Engineer: The target is the double-stranded DNA-binding domain containing protein from Trichomonas vaginalis.

Target sequence: MNSQQQQQKAQEEKAKQMEEQRKAMLDKILSTEAKERLGRISLVKPEKSRLVEDLCLQMAQQNNLGAQISDAQLMEILNKVSASEQTHEVKIKHHGKADEAWDDDDEGW

Starting minibinder: SPSPAERARRKRIRELKKLIVSYSRIIYVWTSFAKDPAAAGSSGAIQRNIRFYQNLVRQNSIELQQLKEELIRLKRQ

Co-folded model of the target and the binder:
Amino acid sequence: MNSQQQQQKAQEEKAKQMEEQRKAMLDKILSTEAKERLGRISLVKPEKSRLVEDLCLQMAQQNNLGAQISDAQLMEILNKVSASEQTHEVKIKHHGKADEAWDDDDEGW
Amino acid sequence: SPSPAERARRKRIRELKKLIVSYSRIIYVWTSFAKDPAAAGSSGAIQRNIRFYQNLVRQNSIELQQLKEELIRLKRQ
């Protein structure tokens, strides 16, 4: 195994450890009901679920919550995330097209 | 045919676009919490989060523009 392969393997292991730490933190900060709801969402819309997880982690970090994030708080985060999707997609009808409104220029490539 | 350097820059451009969209959505959510702060904590913490992500959008947008310009130069070689 050459050194470049060893570097890639070490980076992959570190990335796995960071993901496990993330999951452990989410398990700690979410109430049981909130974890169950987020789990159901992750099966259907994993990118939305990931964004909600990021927001939950940010909320716990800045607020140093003594209590877990409740199901009601999770629902409020979900509502705001859904609203953000509508704001960023309102003027784009064809989702498979070149990423929205900047197709008018990348002149020269 | 695209060079390895051209492919690497195209990949980074796509990654930056995704990051900018994600950070913009985070800004939107925290801005919404600023209108109803009882749900999210203190106004100071909310404003610091907004400024943090706004700066990330700015930095990533600058890098994105630089990569587009470099890609143009590489295609002309």
């Amino acid at each position: 195994m050459n050194s470049q392969q060893q570097q890639q393997k070490a980076q992959e292991e570190k990335a796995k450890q960071m993901e496990e730490q993330r999951k452990a933190m989410l398990d700690k900060i979410l109430s049981t009901e909130a974890k169950e709801r987020l789990g159901r969402i992750s099966l259907v819309k994993p990118e939305k679920s990931r964004l909600v997880e990021d927001l939950c982690l940010q909320m716990a970090q800045q607020n140093n919550l003594g209590a877990q994030i409740s199901d009601a708080q999770l629902m409020e985060i979900l509502n705001k995330v859904s609203a953000s999707e509508q704001t960023h997609e309102v003027k784009i009808k064809h989702h498979g097209k070149a990423d929205e409104a900047w197709d008018d220029d990348d002149e020269g490539w | 045919s695209p060079s390895p350097a051209e492919r690497a820059r195209r990949k980074r451009i796509r990654e930056l676009k995704k990051l900018i969209v994600s950070y913009s959505r985070i800004i939107y959510v925290w801005t919404s919490f600023a209108k109803d702060p009882a749900a999210a904590g203190s106004s100071g913490a909310i404003q610091r989060n907004i400024r943090f992500y706004q700066n990330l959008v700015r930095q990533n947008s600058i890098e994105l523009q630089q990569l587009k310009e470099e890609l143009i130069r590489l295609k002309r070689q």

Analyst: All structures and binding outcomes here are computed predictions, not measurements.

Engineer: In the binder's first helix, Tyr28 rests against target Ala83, Ser84 and Thr87. Good or bad for binding: tyrosine 28 to methionine?

Analyst: Bad, and by a large predicted margin. The design has no reliable placement on the target. A flexible methionine probably cannot replace a broad ring lying over those small side chains.

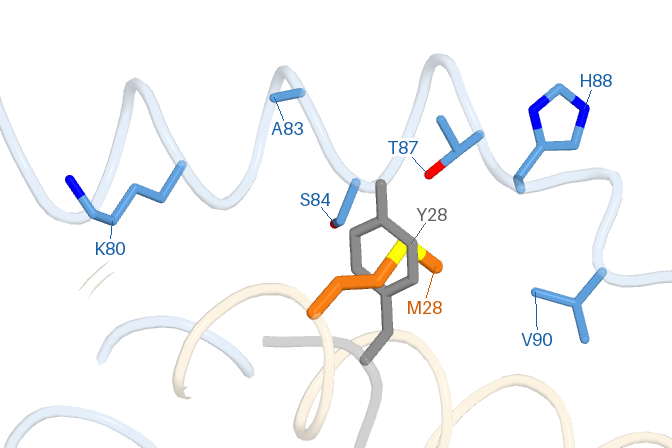
Tyrosine 28 to methionine near target Ala83, Ser84 and Thr87, with the old side chain gray, the new one orange and target residues blue. Throughout, dashed lines are the polar contacts of just the one model drawn; the text follows the consensus of the predictions, so the two can differ.

Engineer: Binder Leu71, in the second helix, has no consistent target contact. Is the leucine 71 to tyrosine design worse than the running best?

Analyst: No, they're predicted to be comparable. The tyrosine only grazes target Trp102, apparently too little to matter.

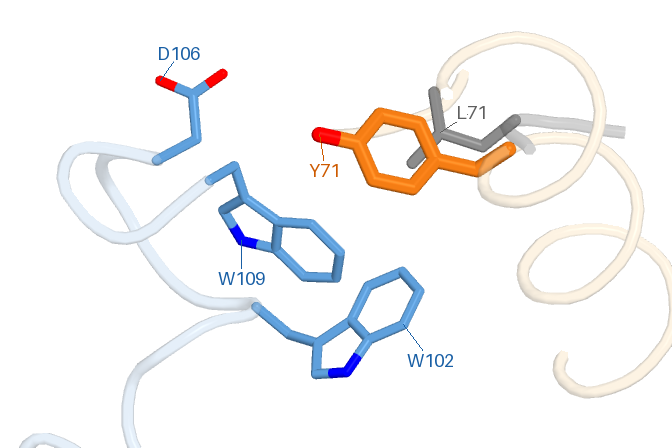
Leucine 71 to tyrosine near target Trp102, Asp106 and Trp109, with the old binder overlaid on the new pose.

Engineer: Binder Asn49, also in the second helix, brushes target Gln62. Would asparagine 49 to tyrosine be preferred over the running best?

Analyst: No, the running best is predicted to bind better. The tyrosine lies against target Gln58 and Gln62 and hydrogen-bonds to Gln61, so the contacts don't explain the loss.

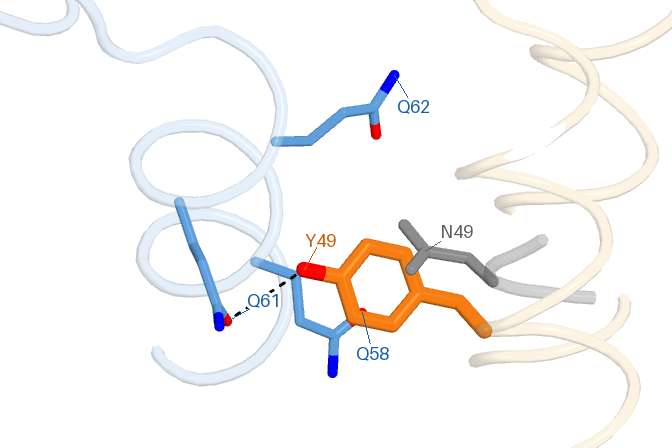
Asparagine 49 to tyrosine beside target Gln58, Gln61 and Gln62.

Engineer: At that same position by target Gln62, is asparagine 49 to arginine a gain or a loss?

Analyst: Seemingly neither; a predicted wash. The arginine leans on target Gln58. Elsewhere, binder Arg10 hydrogen-bonds to the backbone of target Trp102, and binder Lys17 forms a salt bridge with target Asp99, without net benefit. A flexible polar chain may simply be tolerable among these glutamines.

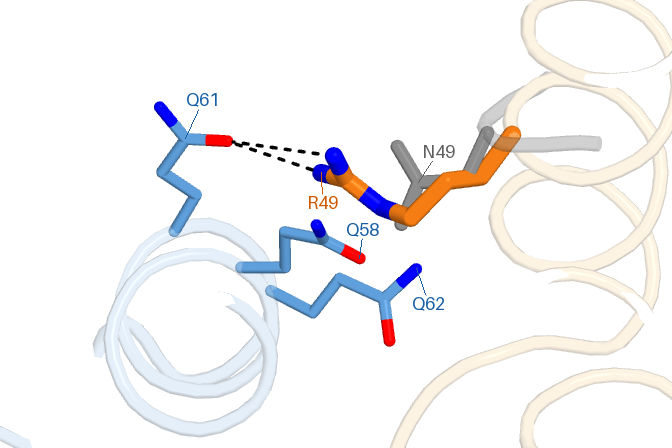
Asparagine 49 to arginine beside target Gln58, Gln61 and Gln62.

Engineer: Binder Trp30, in the first helix, covers target Leu55, Gln58, Met59 and Gln62, and hydrogen-bonds to Gln58. What is the expected outcome of tryptophan 30 to glutamate?

Analyst: Probably greatly diminished binding, with no dependable bound arrangement. The swap removes a large ring and likely puts a charge against greasy leucine and methionine.

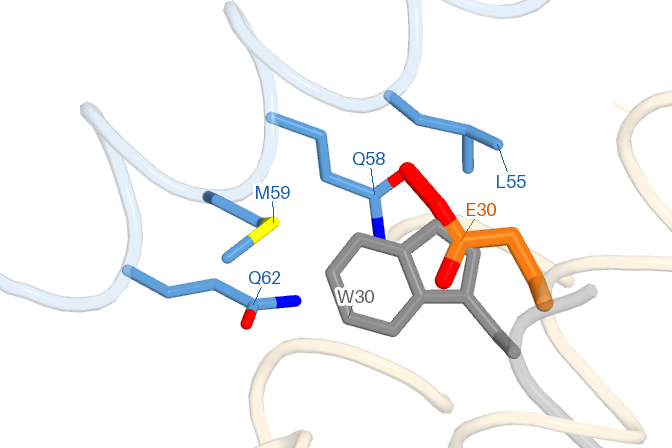
Tryptophan 30 to glutamate near target Leu55, Gln58, Met59 and Gln62.

Engineer: Binder Lys17, in the first helix, skims target Asp99 and Trp102. Good or bad: lysine 17 to valine?

Analyst: Neither, by prediction. The valine just reaches target His95, so one marginal contact seems to replace others.

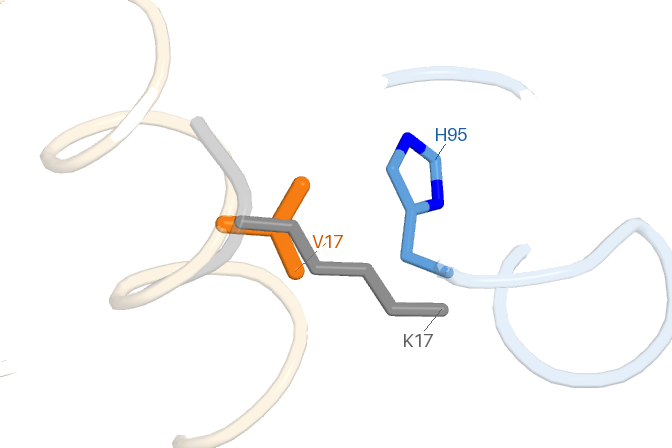
Lysine 17 to valine near target His95, with the old binder overlaid on the new pose.

Engineer: Next come tyrosine 28 to glutamine, at the ring over target Ala83, Ser84 and Thr87, and glycine 41 to tyrosine, at a loop position without lasting contact. Is this design worse than the running best?

Analyst: Yes, predicted to be far worse, with no convincing fit. Losing Tyr28 could suffice, given the methionine result, but the loop swap's share can't be separated.

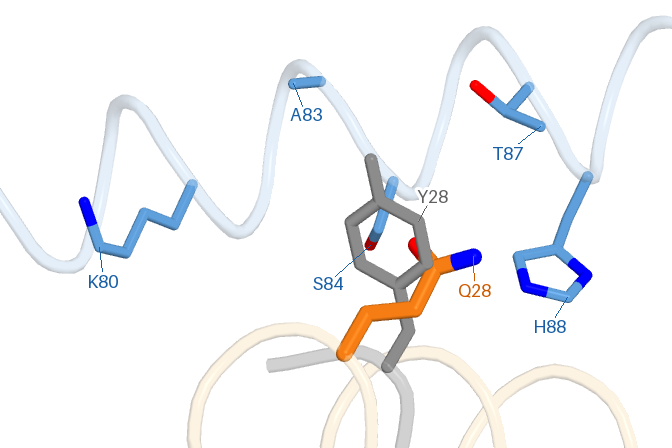
Tyrosine 28 to glutamine near target Ala83, Ser84 and Thr87.

Engineer: Binder Ile26, in the first helix, sits against target Leu51 and Leu55. Would isoleucine 26 to alanine be preferred?

Analyst: Yes, it's predicted to bind better and becomes the running best. Alanine only grazes those leucines, but the binder repositions and its Lys68 comes to rest on target Trp102. Removing branched bulk may let the helix settle more comfortably.

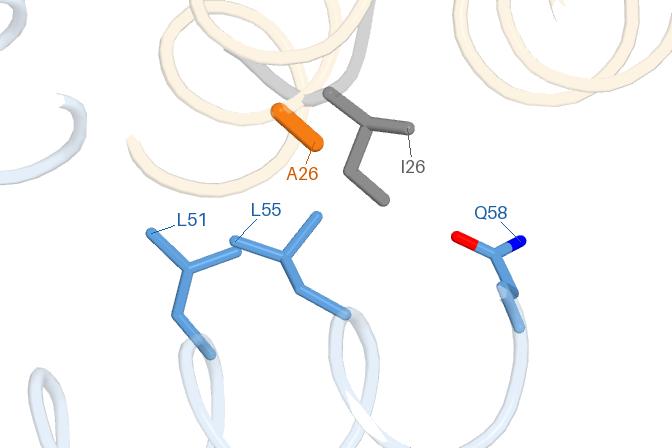
Isoleucine 26 to alanine beside target Leu51, Leu55 and Gln58.

Engineer: A turn away, binder Ser22 makes slight contact with target Leu51. Is serine 22 to histidine a gain or a loss?

Analyst: A predicted gain, so it joins Ala26 in the running best. Histidine lies against target Arg50 and Leu51 and hydrogen-bonds to Asp54. A ring with polar nitrogens plausibly suits this partly greasy, partly charged patch.

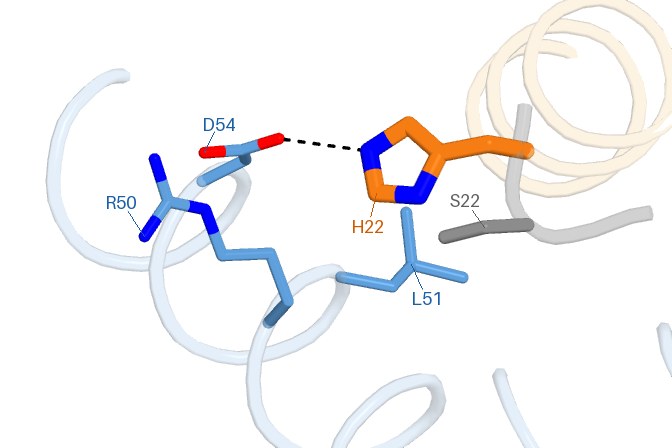
Serine 22 to histidine beside target Arg50, Leu51 and Asp54.

Engineer: Binder Lys17 now brushes target Asp103 and Asp106, and binder Ala26 skims target Leu51 and Leu55. What is expected from lysine 17 to isoleucine with alanine 26 to glycine?

Analyst: Probably unchanged binding. Ile17 has no consistent contact, Gly26 still grazes the leucines, and the binder moves. Its His22 gains packing with target Asp54, its Arg25 a hydrogen bond to Ser84, and its Ile46 packing with Met59. Meanwhile its Trp30 loses packing with target Gln58, its Phe33 with Met59, and its Ser32 a hydrogen bond to Lys80. These changes may cancel.

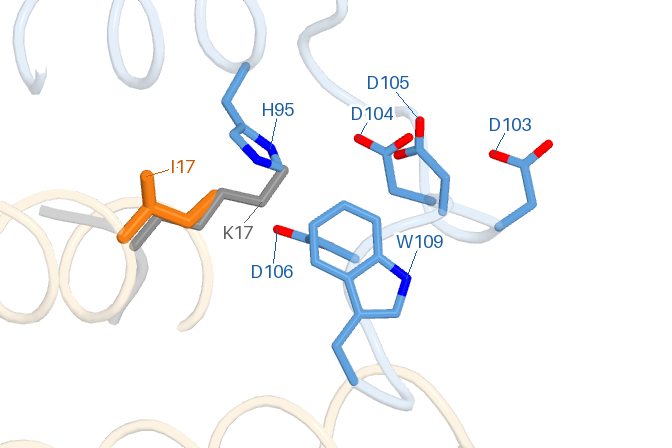
Lysine 17 to isoleucine near target His95, Asp103 and Asp106.

Engineer: Binder Val29, in the first helix, nestles among target Leu55, Lys80 and Val81, while binder Asn49 now hydrogen-bonds to target Gln58 and Gln62. Good or bad: valine 29 to histidine with asparagine 49 to leucine?

Analyst: Very bad in the prediction, with no trustworthy complex. Histidine may crowd a snug hydrophobic site, and leucine's side chain cannot hydrogen-bond. Either or both could be responsible.

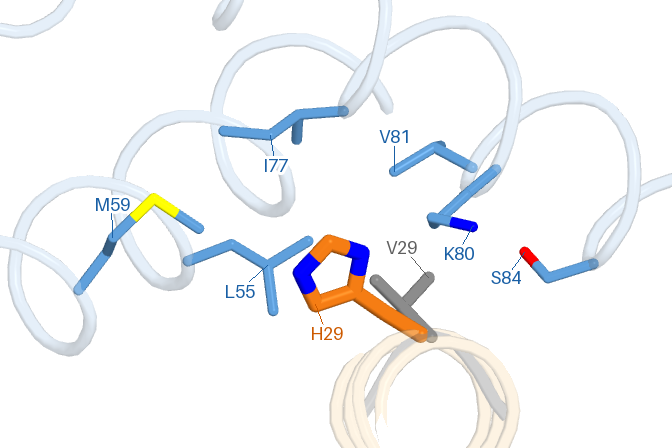
Valine 29 to histidine near target Leu55, Lys80 and Val81, with the variant overlaid on the earlier design's pose.

Engineer: Binder Ser24, in the first helix, now just reaches target His88, and binder Asn49 holds the two glutamines. Is serine 24 to valine with asparagine 49 to valine worse than the running best?

Analyst: Yes, far worse by prediction, and its placement is uncertain. Losing Asn49's hydrogen bonds is a plausible cause, though neither swap is isolated.

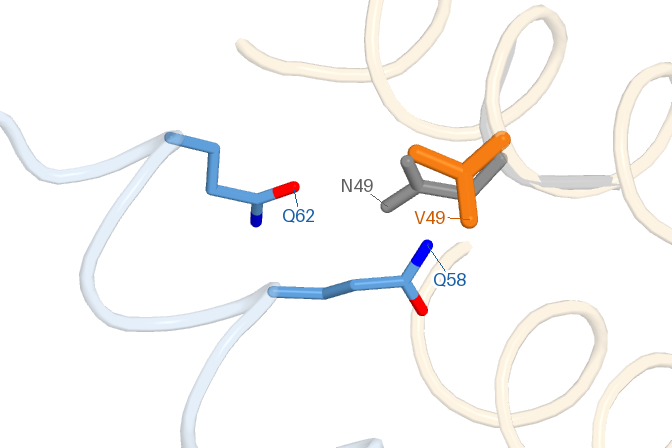
Asparagine 49 to valine near target Gln58 and Gln62, with the variant overlaid on the earlier design's pose.

Engineer: Binder Lys75, late in the second helix, makes no regular target contact. Would lysine 75 to asparagine be preferred?

Analyst: No; neither is predicted to bind better. Asparagine also stays clear of the target, which probably explains the indifference.

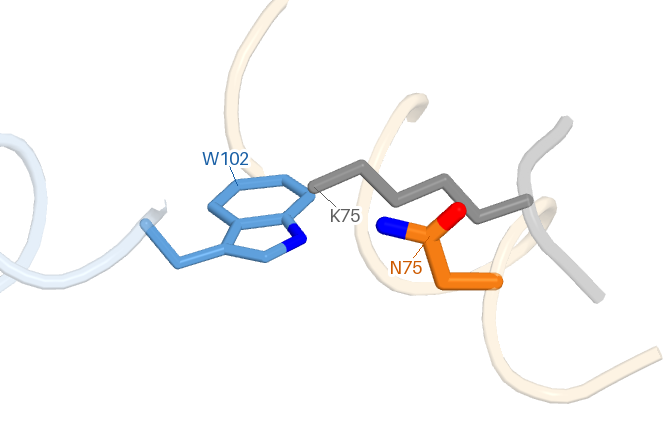
Lysine 75 to asparagine, shown with target Trp102.

Engineer: Back at the binder's link to target Gln58 and Gln62, is asparagine 49 to glutamate alone a gain or a loss?

Analyst: A large predicted loss, with no credible docking. Glutamate is longer, negatively charged and cannot donate a side-chain hydrogen bond, so it may fit the glutamines poorly. Arginine was tolerated, but before Asn49 made these bonds.

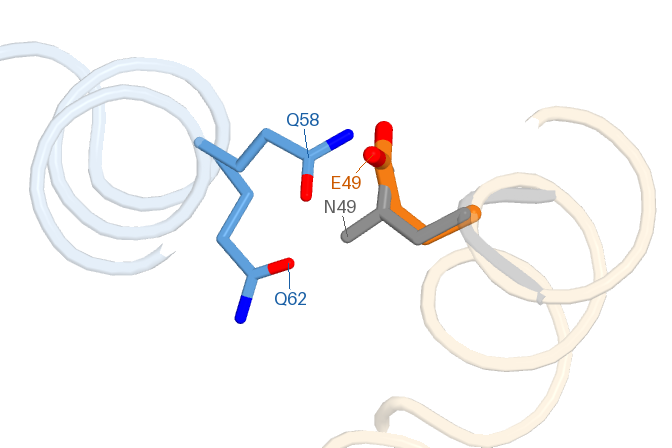
Asparagine 49 to glutamate near target Gln58 and Gln62, with the variant overlaid on the earlier design's pose.

Engineer: Binder Ser24 skims target His88, and binder Phe52, in the second helix, skims target Gln58. What is expected from serine 24 to tryptophan with phenylalanine 52 to tyrosine?

Analyst: Probably unchanged binding. Trp24 rests against target His88, while Tyr52 stays at the fringe of Gln58. There seems to be room for bulk, but no evident reward.

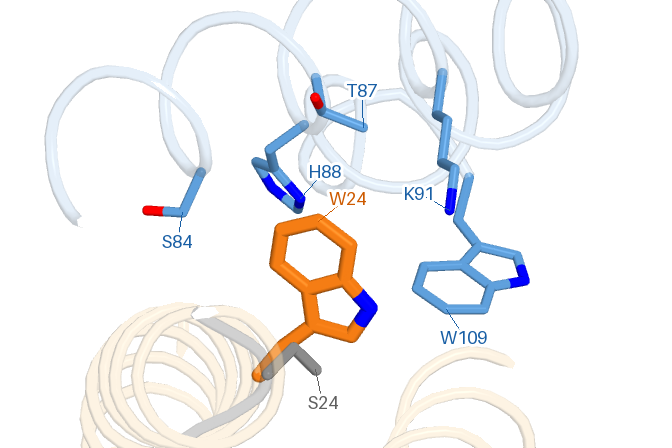
Serine 24 to tryptophan near target Ser84, Thr87 and His88.

Engineer: Binder Ser42, in the loop, brushes target Gln62, and binder Phe52 brushes target Gln58. Good or bad: serine 42 to asparagine with phenylalanine 52 to asparagine?

Analyst: Good, by prediction, and both swaps enter the running best. Asn42 still only grazes target Gln62, and Asn52 has no consistent contact. The contacts don't explain the gain, and neither swap can be credited alone.

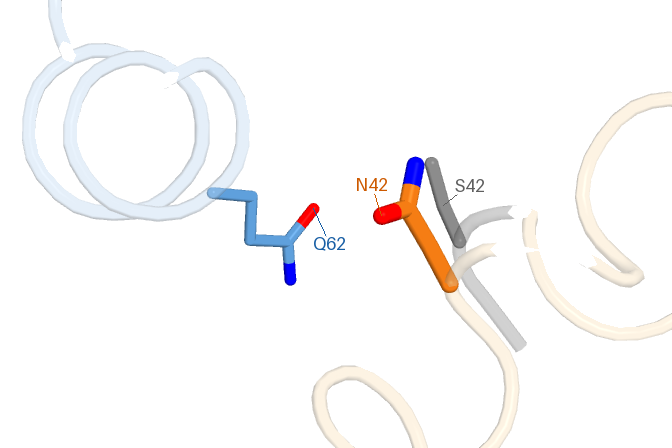
Serine 42 to asparagine near target Gln62.

Engineer: Which design is best overall?

Analyst: That last one, carrying His22, Ala26, Asn42 and Asn52. It is predicted to bind far better than the start, with a confidently modelled interface.

Final sequence: SPSPAERARRKRIRELKKLIVHYSRAIYVWTSFAKDPAAAGNSGAIQRNIRNYQNLVRQNSIELQQLKEELIRLKRQ

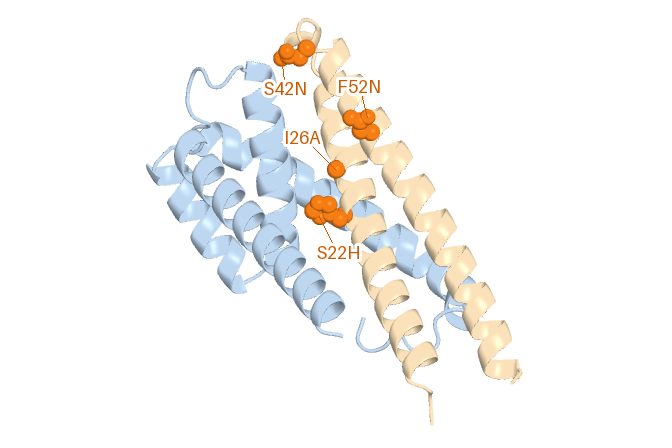
The final complex, with the target pale blue, the binder pale orange and side chains that differ from the start as orange spheres.

Engineer: What does this target want from a binder?

Analyst: The predictions favor a first helix with aromatic rings at 28, over target Ala83, Ser84 and Thr87, and at 30, over target Leu55 and Met59. Between them they favor a compact hydrophobic residue like Val29, though its only swap came paired. They also favor a small residue at 26, histidine at 22 to reach target Asp54, and asparagine at 49 by the target's glutamines. The asparagines at 42 and 52 are supported only together.

Other modelled contacts were never tested by swaps: binder Arg25 pairs with target Glu85, binder Phe33 lies on target Met59, Glu76 and Lys80, binder Tyr53 hydrogen-bonds to target Gln58, and binder Lys68 and Ile72 meet target Trp102.

Binder positions 17, 71 and 75 look tolerant. The predictions argue against removing the rings at 28 and 30, against glutamate or tyrosine at 49 and, less certainly, against leucine or valine there. Extra contact alone does not reliably improve predicted binding.